The target was the MyTH4 domain of human unconventional myosin-XV. Its site was a mostly helical surface with an adjoining loop.

Target sequence: MLTVPLRTPLTQLPAEHHAEAVSIFKLILRFMGDPHLHGARENIFGNYIVQKGLAVPELRDEILAQLANQVWHNHNAHNAERGWLLLAACLSGFAPSPCFNKYLLKFVSDYGRNGFQAVCQHRLMQAMGRAQQQGSGAARTLPPTQLEWTATY

The starting design was an 82-residue minibinder: PSEEEKRRRRIMDALVELKFKLDEVYDKESAEKVEKDNEEIIEIVKENYPDIYEQFQKLKENPTLENKEAAVKLIFKALEEL

A model of the two together, with the target as the first chain:
Amino acid sequence: MLTVPLRTPLTQLPAEHHAEAVSIFKLILRFMGDPHLHGARENIFGNYIVQKGLAVPELRDEILAQLANQVWHNHNAHNAERGWLLLAACLSGFAPSPCFNKYLLKFVSDYGRNGFQAVCQHRLMQAMGRAQQQGSGAARTLPPTQLEWTATY
Amino acid sequence: PSEEEKRRRRIMDALVELKFKLDEVYDKESAEKVEKDNEEIIEIVKENYPDIYEQFQKLKENPTLENKEAAVKLIFKALEEL
């Protein structure tokens, strides 16, 4: 877990995406740590992050890696829960790359808590199944609805 | 909450609401309606983030996807720092 903004991406990204990866990390920190982000505001804020992964396939592994990094050994239970929530929202929309999917599945299986293990495992396996059959174009076109965000709880 | 935190929350609410309302903008008439119907949040944005306000004016005059994405990008740049 990092408590300060990233200066470089966690994954190998084309240089053109480095600034956006840093910006996304700051937004992830804000989503996880801002007490004012709840209800509809959290969903709108979280969906901007999800939509970046939907729109820019090259950012998918980075977003998922940043979230896994922030929930790993995170001793703030509320902050970690919000990270798991955002990870589950991303996995509803897109899959990791084939190189990353087995690592992320093991991570979720080993460290998932408070129902997020089952939700993230299910969504990850569904997303991987779609990606295997249809390729990276199997990602959703729209981020989760307000109802879908509420149902993740 | 402190007076500074109350001000921050009011600005955040205006920015998030503006982002939500941008989804309703697809032409000049819809942009003008959003502006008219949401004068309070537009004024908060204008006072605190003139660059976002200016980008909204560009979107209103030329409602392209590119101008909408530029407005959203500026909103979230403000939100990551707020």
């Amino acid at each position: 877990m990092l408590t300060v903004p990233l200066r470089t991406p966690l994954t190998q990204l084309p240089a053109e995406h480095h600034a956006e990866a840093v910006s996304i990390f700051k937004l992830i920190l804000r989503f996880m740590g801002d007490p004012h982000l709840h209800g509809a505001r959290e969903n709108i804020f979280g969906n901007y992050i999800v939509q970046k992964g939907l729109a820019v396939p090259e950012l998918r592994d980075e977003i998922l890696a940043q979230l896994a990094n922030q929930v790993w050994h995170n001793h703030n239970a509320h902050n970690a829960e919000r990270g798991w929530l955002l990870l589950a929202a991303c996995l509803s929309g897109f899959a990791p790359s084939p190189c990353f999917n087995k690592y992320l599945l093991k991570f979720v299986s080993d460290y998932g808590r408070n129902g997020f293990q089952a939700v993230c495992q299910h969504r990850l396996m569904q997303a991987m199944g779609r990606a295997q059959q249809q390729g990276s174009g199997a990602a959703r076109t729209l981020p989760p609805t307000q109802l879908e965000w509420t149902a993740t709880y | 909450p402190s007076e500074e935190e109350k001000r921050r929350r009011r600005i955040m609410d205006a920015l998030v609401e503006l982002k939500f309302k941008l989804d309703e903008v697809y032409d000049k008439e819809s942009a003008e309606k959003v502006e008219k119907d949401n004068e309070e949040i537009i004024e908060i944005v204008k006072e605190n983030y003139p660059d976002i306000y200016e980008q909204f004016q560009k979107l209103k005059e030329n409602p392209t996807l590119e101008n909408k994405e530029a407005a959203v990008k500026l909103i979230f740049k403000a939100l990551e720092e707020l």

The site comprised target residues S23, K26, L27, R30, A40, R41, I44, F45 and Y48 in helices, and D34, H36 and L37 in the loop. The binder met it with helices 1 and 5. All structures and binding effects described here were computed rather than measured. Each step was compared with the parent sequence, the best design up to that point.

The first step combined V72Y and F76M in helix 5, and the predicted call was far worse binding. In the parent sequence, V72 lay against target Y48, and F76 against target L27, F45 and Y48. The variant could not be placed reliably on the target. A bulky tyrosine may have crowded this hydrophobic patch, or the phenyl ring may have been missed, but the step did not separate the two. Neither mutation was kept.

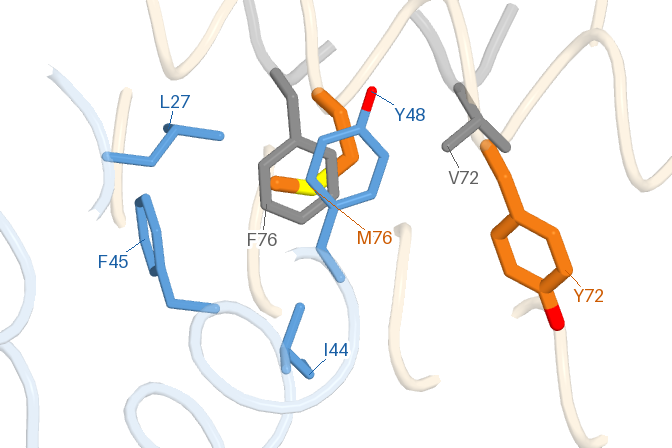
V72Y and F76M with target L27, I44, F45 and Y48, showing old side chains in gray, new ones in orange and target residues in blue. The close-ups each come from a single predicted structure, whose polar contacts are dashed; some don't hold up in repeat predictions, and the text doesn't count them.

Under E80S, also in helix 5, predicted binding was better. The glutamate had hydrogen-bonded to target S23 and rested against S23, K26 and L27, while serine retained contact with S23 and L27. Elsewhere, binder V16 reached target L37 and binder F76 reached target I44, although binder R8 lost its salt bridge to target D34. A small, neutral residue may have let the hydrophobic surfaces settle closer together. E80S was carried forward.

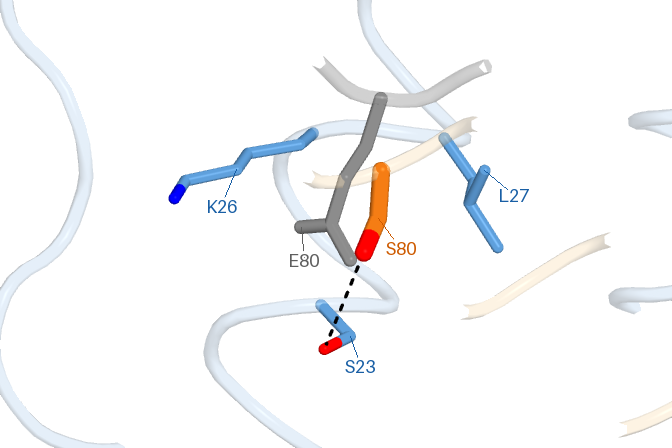
E80S with target S23, K26 and L27.

L82D, at the binder's C-terminus, was flagged for a large drop in predicted affinity. The leucine had formed a backbone hydrogen bond with target R30, whereas the aspartate variant had no dependable bound arrangement. A backbone bond does not require leucine, so that contact alone did not explain the drop. L82 was retained.

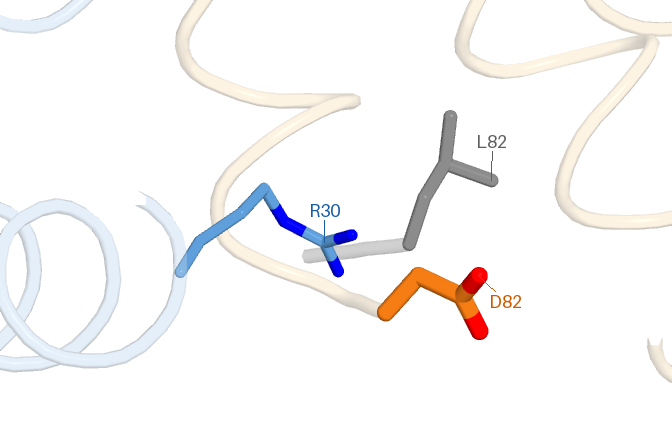
L82D with target R30.

For P1M at the N-terminus together with R9Q in helix 1, the computed verdict was much weaker binding. Proline had made no stable contact, and methionine only grazed target H36. Glutamine lay against H36 as arginine had, but binder D13 lost its hydrogen bond and packing with that histidine, and binder V16 left target L37. Removing a positive charge near the target loop was one plausible cause, although neither mutation was tested alone. Both were discarded.

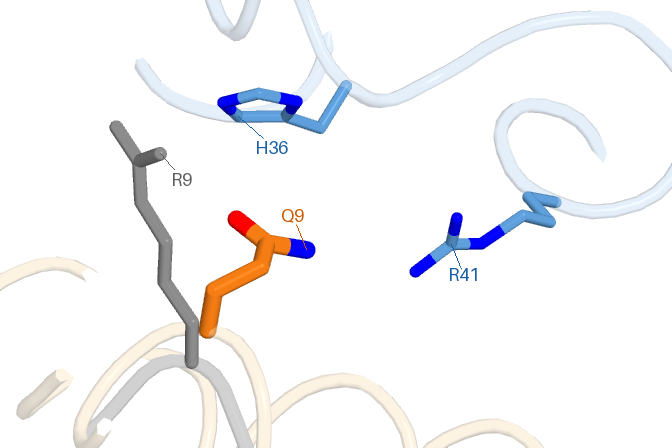
R9Q with target H36 and R41.

K19R in helix 1 was expected to lower affinity for the target. Both side chains rested on target I44, and the differences appeared further along the helix. Binder R9 gained a salt bridge to target D34 and a hydrogen bond to H36, while binder D13 lost its links to target H36 and R41. That exchange may have been unfavorable, and the parent sequence stood.

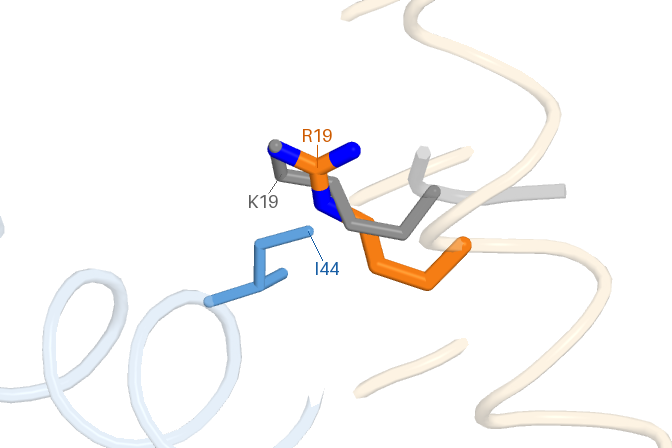
K19R with target I44.

Against the target, V16T in helix 1 made for a far worse predicted binder. Valine had sat among target L37, R41 and I44, whereas threonine touched R41 and F45. Binder R9 and D13 also lost their packing on target H36. Threonine is close to valine in shape, so a hydroxyl held this near the backbone may have fitted poorly where a methyl had been. The mutation was dropped.

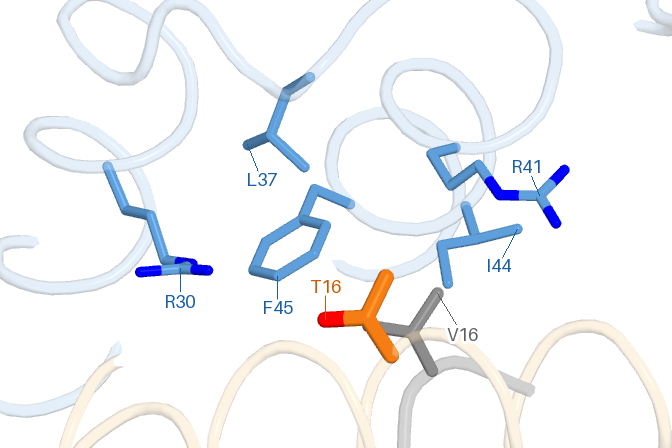
V16T with target R30, L37, R41, I44 and F45.

For V16Y, at the same position, the predicted call was better binding. Tyrosine preserved the contacts with target L37, R41 and I44 and extended them to F45. The ring's broader coverage probably outweighed the contacts lost between binder D13 and target H36 and between binder F76 and target L27. V16Y joined E80S in the parent sequence.

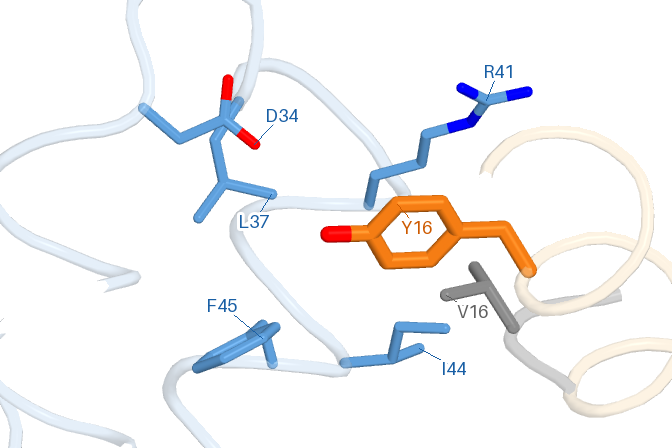
V16Y with target D34, L37, R41, I44 and F45.

Under F20M in helix 1 and K73D in helix 5, modelled binding was about the same. F20 had covered target A40, R41 and I44, while methionine met only I44. K73 had merely brushed target E20 and Y48, while aspartate formed a hydrogen bond to Y48 and a salt bridge to target K52. The two effects may have offset each other, and the pair was not adopted.

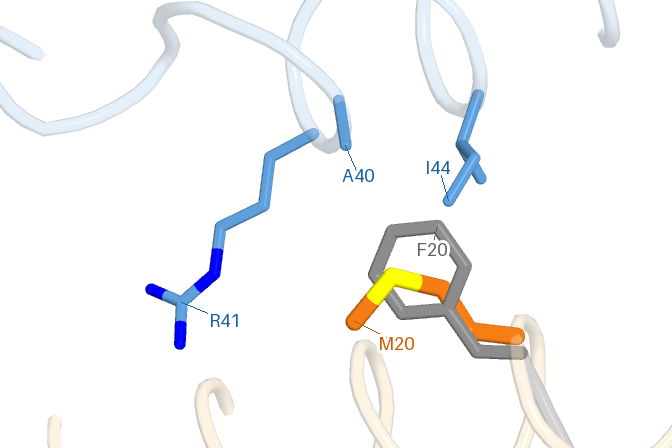
F20M with target A40, R41 and I44.

K73D alone was flagged for a steep fall in predicted affinity. The binder adopted a different pose, in which the lysine's glancing contacts gave way to a salt bridge between aspartate and target R41. The new negative charge may have favored a poorer overall placement, and it was not kept. Comparison with the preceding step suggested that M20 had compensated for D73.

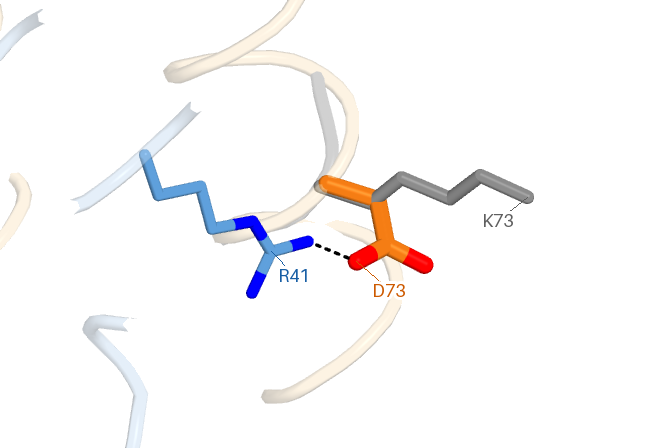
K73D with target R41, with the old binder laid onto the new pose.

For K19R combined with F20M, the computed verdict was improved binding. Arginine stayed on target I44, and methionine kept the phenylalanine's contacts with target R41 and I44 but not A40. Binder M12 gained contact with target R30, and hydrogen bonds formed from binder D13 to target H36 and from binder Y16 to target D34. Because K19R had been unfavorable in an earlier parent sequence, its effect appeared to depend on its neighbors, with the flexible methionine perhaps helping helix 1 to seat. Both mutations were carried forward.

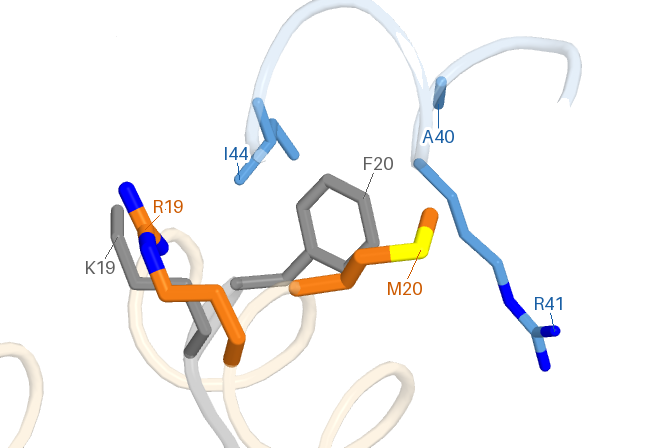
K19R and F20M with target A40, R41 and I44.

R9S in helix 1 was expected to lower affinity sharply. Arginine had formed a salt bridge with target D34 and both leaned on and hydrogen-bonded to target H36. Serine preserved only the hydrogen bond, and binder M12 and D13 lost their newly gained contacts. The short, neutral side chain apparently could not engage the loop as arginine had, and R9 was retained.

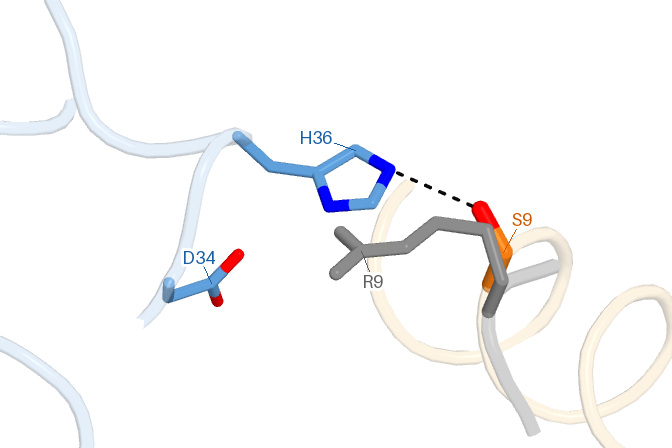
R9S with target D34 and H36.

Against the target, Y16N made for an essentially unchanged binder in the prediction. Tyrosine had hydrogen-bonded to target D34 and contacted D34, L37, R41 and F45, whereas asparagine touched only R41. The contacts did not explain this tolerance, which argued against a strict need for a large or hydrophobic residue here. The parent sequence kept Y16.

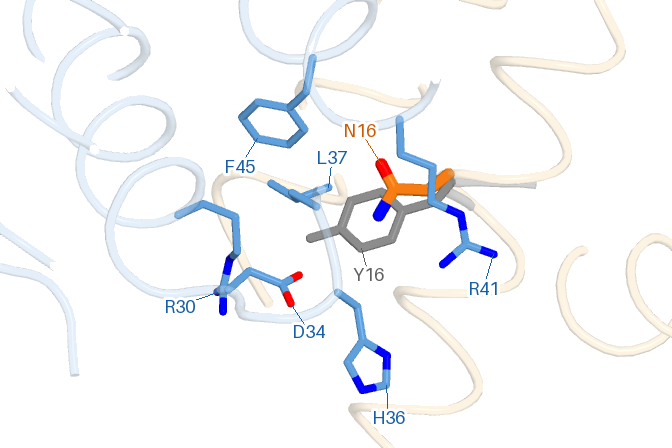
Y16N with target R30, D34, H36, L37, R41 and F45.

For R9S paired with M20A, the predicted call was worse binding. Serine again gave up the salt bridge to target D34, and alanine scarcely reached target I44, where methionine had covered both R41 and I44. The penalty was smaller than for R9S alone, so the step gave no evidence that alanine was itself harmful, and the contacts left the difference unexplained. Neither mutation was kept.

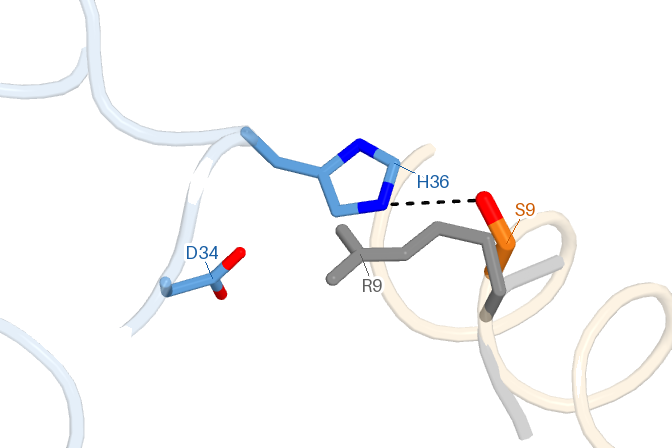
R9S with target D34 and H36.

Under F76M alone, modelled binding was worse. Methionine touched target L27, F45 and Y48 just as phenylalanine had, but binder R9, D13 and Y16 lost their hydrogen bonds to the target loop. The rigid ring may have filled the hydrophobic patch better and so steadied the rest of the interface. F76 was retained.

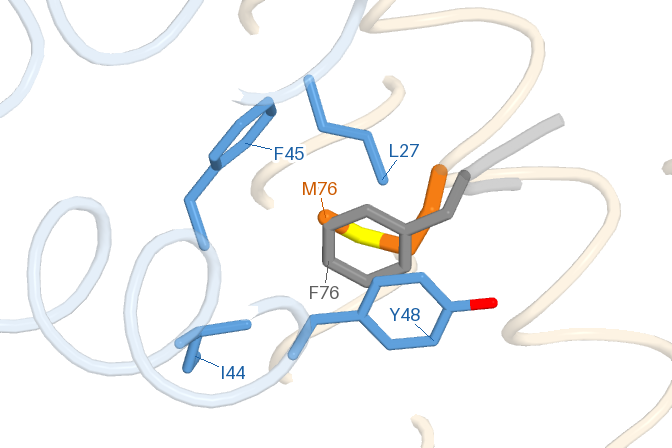
F76M with target L27, I44, F45 and Y48.

R19Y in helix 1 was flagged for a large loss of predicted affinity. Tyrosine, like arginine, lay on target I44, but the hydrogen bonds from binder D13 to target H36 and from binder Y16 to target D34 disappeared. Binder R9 also came close to the similarly charged target R41. A stiff ring in place of a flexible chain may have displaced the helix, and the mutation was discarded.

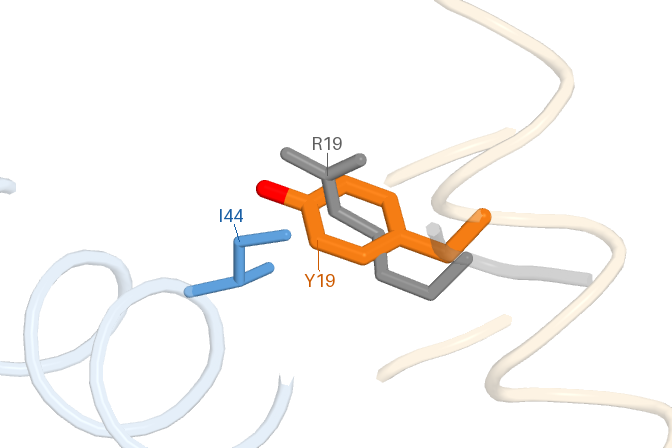
R19Y with target I44.

The best design overall carried V16Y, K19R, F20M and E80S. It was predicted to bind far better than the starting design, and its interface was modelled with confidence.

Final sequence: PSEEEKRRRRIMDALYELRMKLDEVYDKESAEKVEKDNEEIIEIVKENYPDIYEQFQKLKENPTLENKEAAVKLIFKALSEL

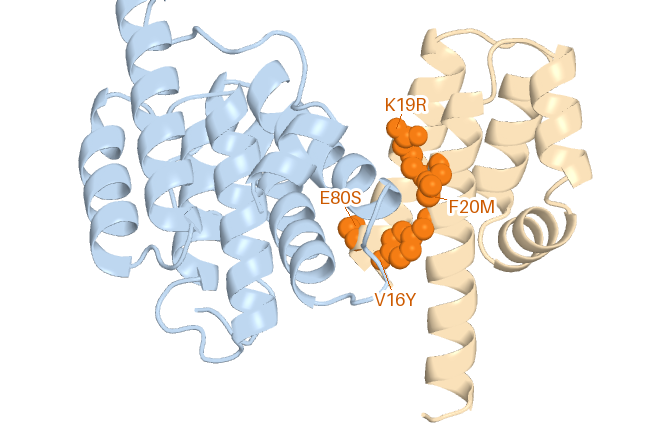
The final complex, with the target in pale blue, the binder in pale orange and side chains that differ from the start as orange spheres.

The predictions favored a binder that combined polar contacts to the target loop with hydrophobic packing on the neighboring helices. On helix 1, this meant arginine at position 9 facing target D34 and H36, with the unvaried acidic residues D13 and E17 pairing with target R41. Position 16 favored tyrosine over valine and later tolerated asparagine. Over target I44, a long, basic side chain at position 19 and methionine at 20 worked as a pair. On helix 5, the preferred arrangement placed aromatic F76 on target L27, F45 and Y48, flanked by hydrophobic V72 and L79, with a small, neutral serine at 80. Backbone hydrogen bonds linked binder L79 and L82 to target R30.

In the binder, the predictions disfavored serine at 9, threonine at 16, tyrosine at 19, aspartate at 82 and methionine at 76, especially alongside tyrosine at 72. Arginine at 19 and aspartate at 73 were each disfavored as single mutations and were accommodated only in designs that also carried methionine at 20.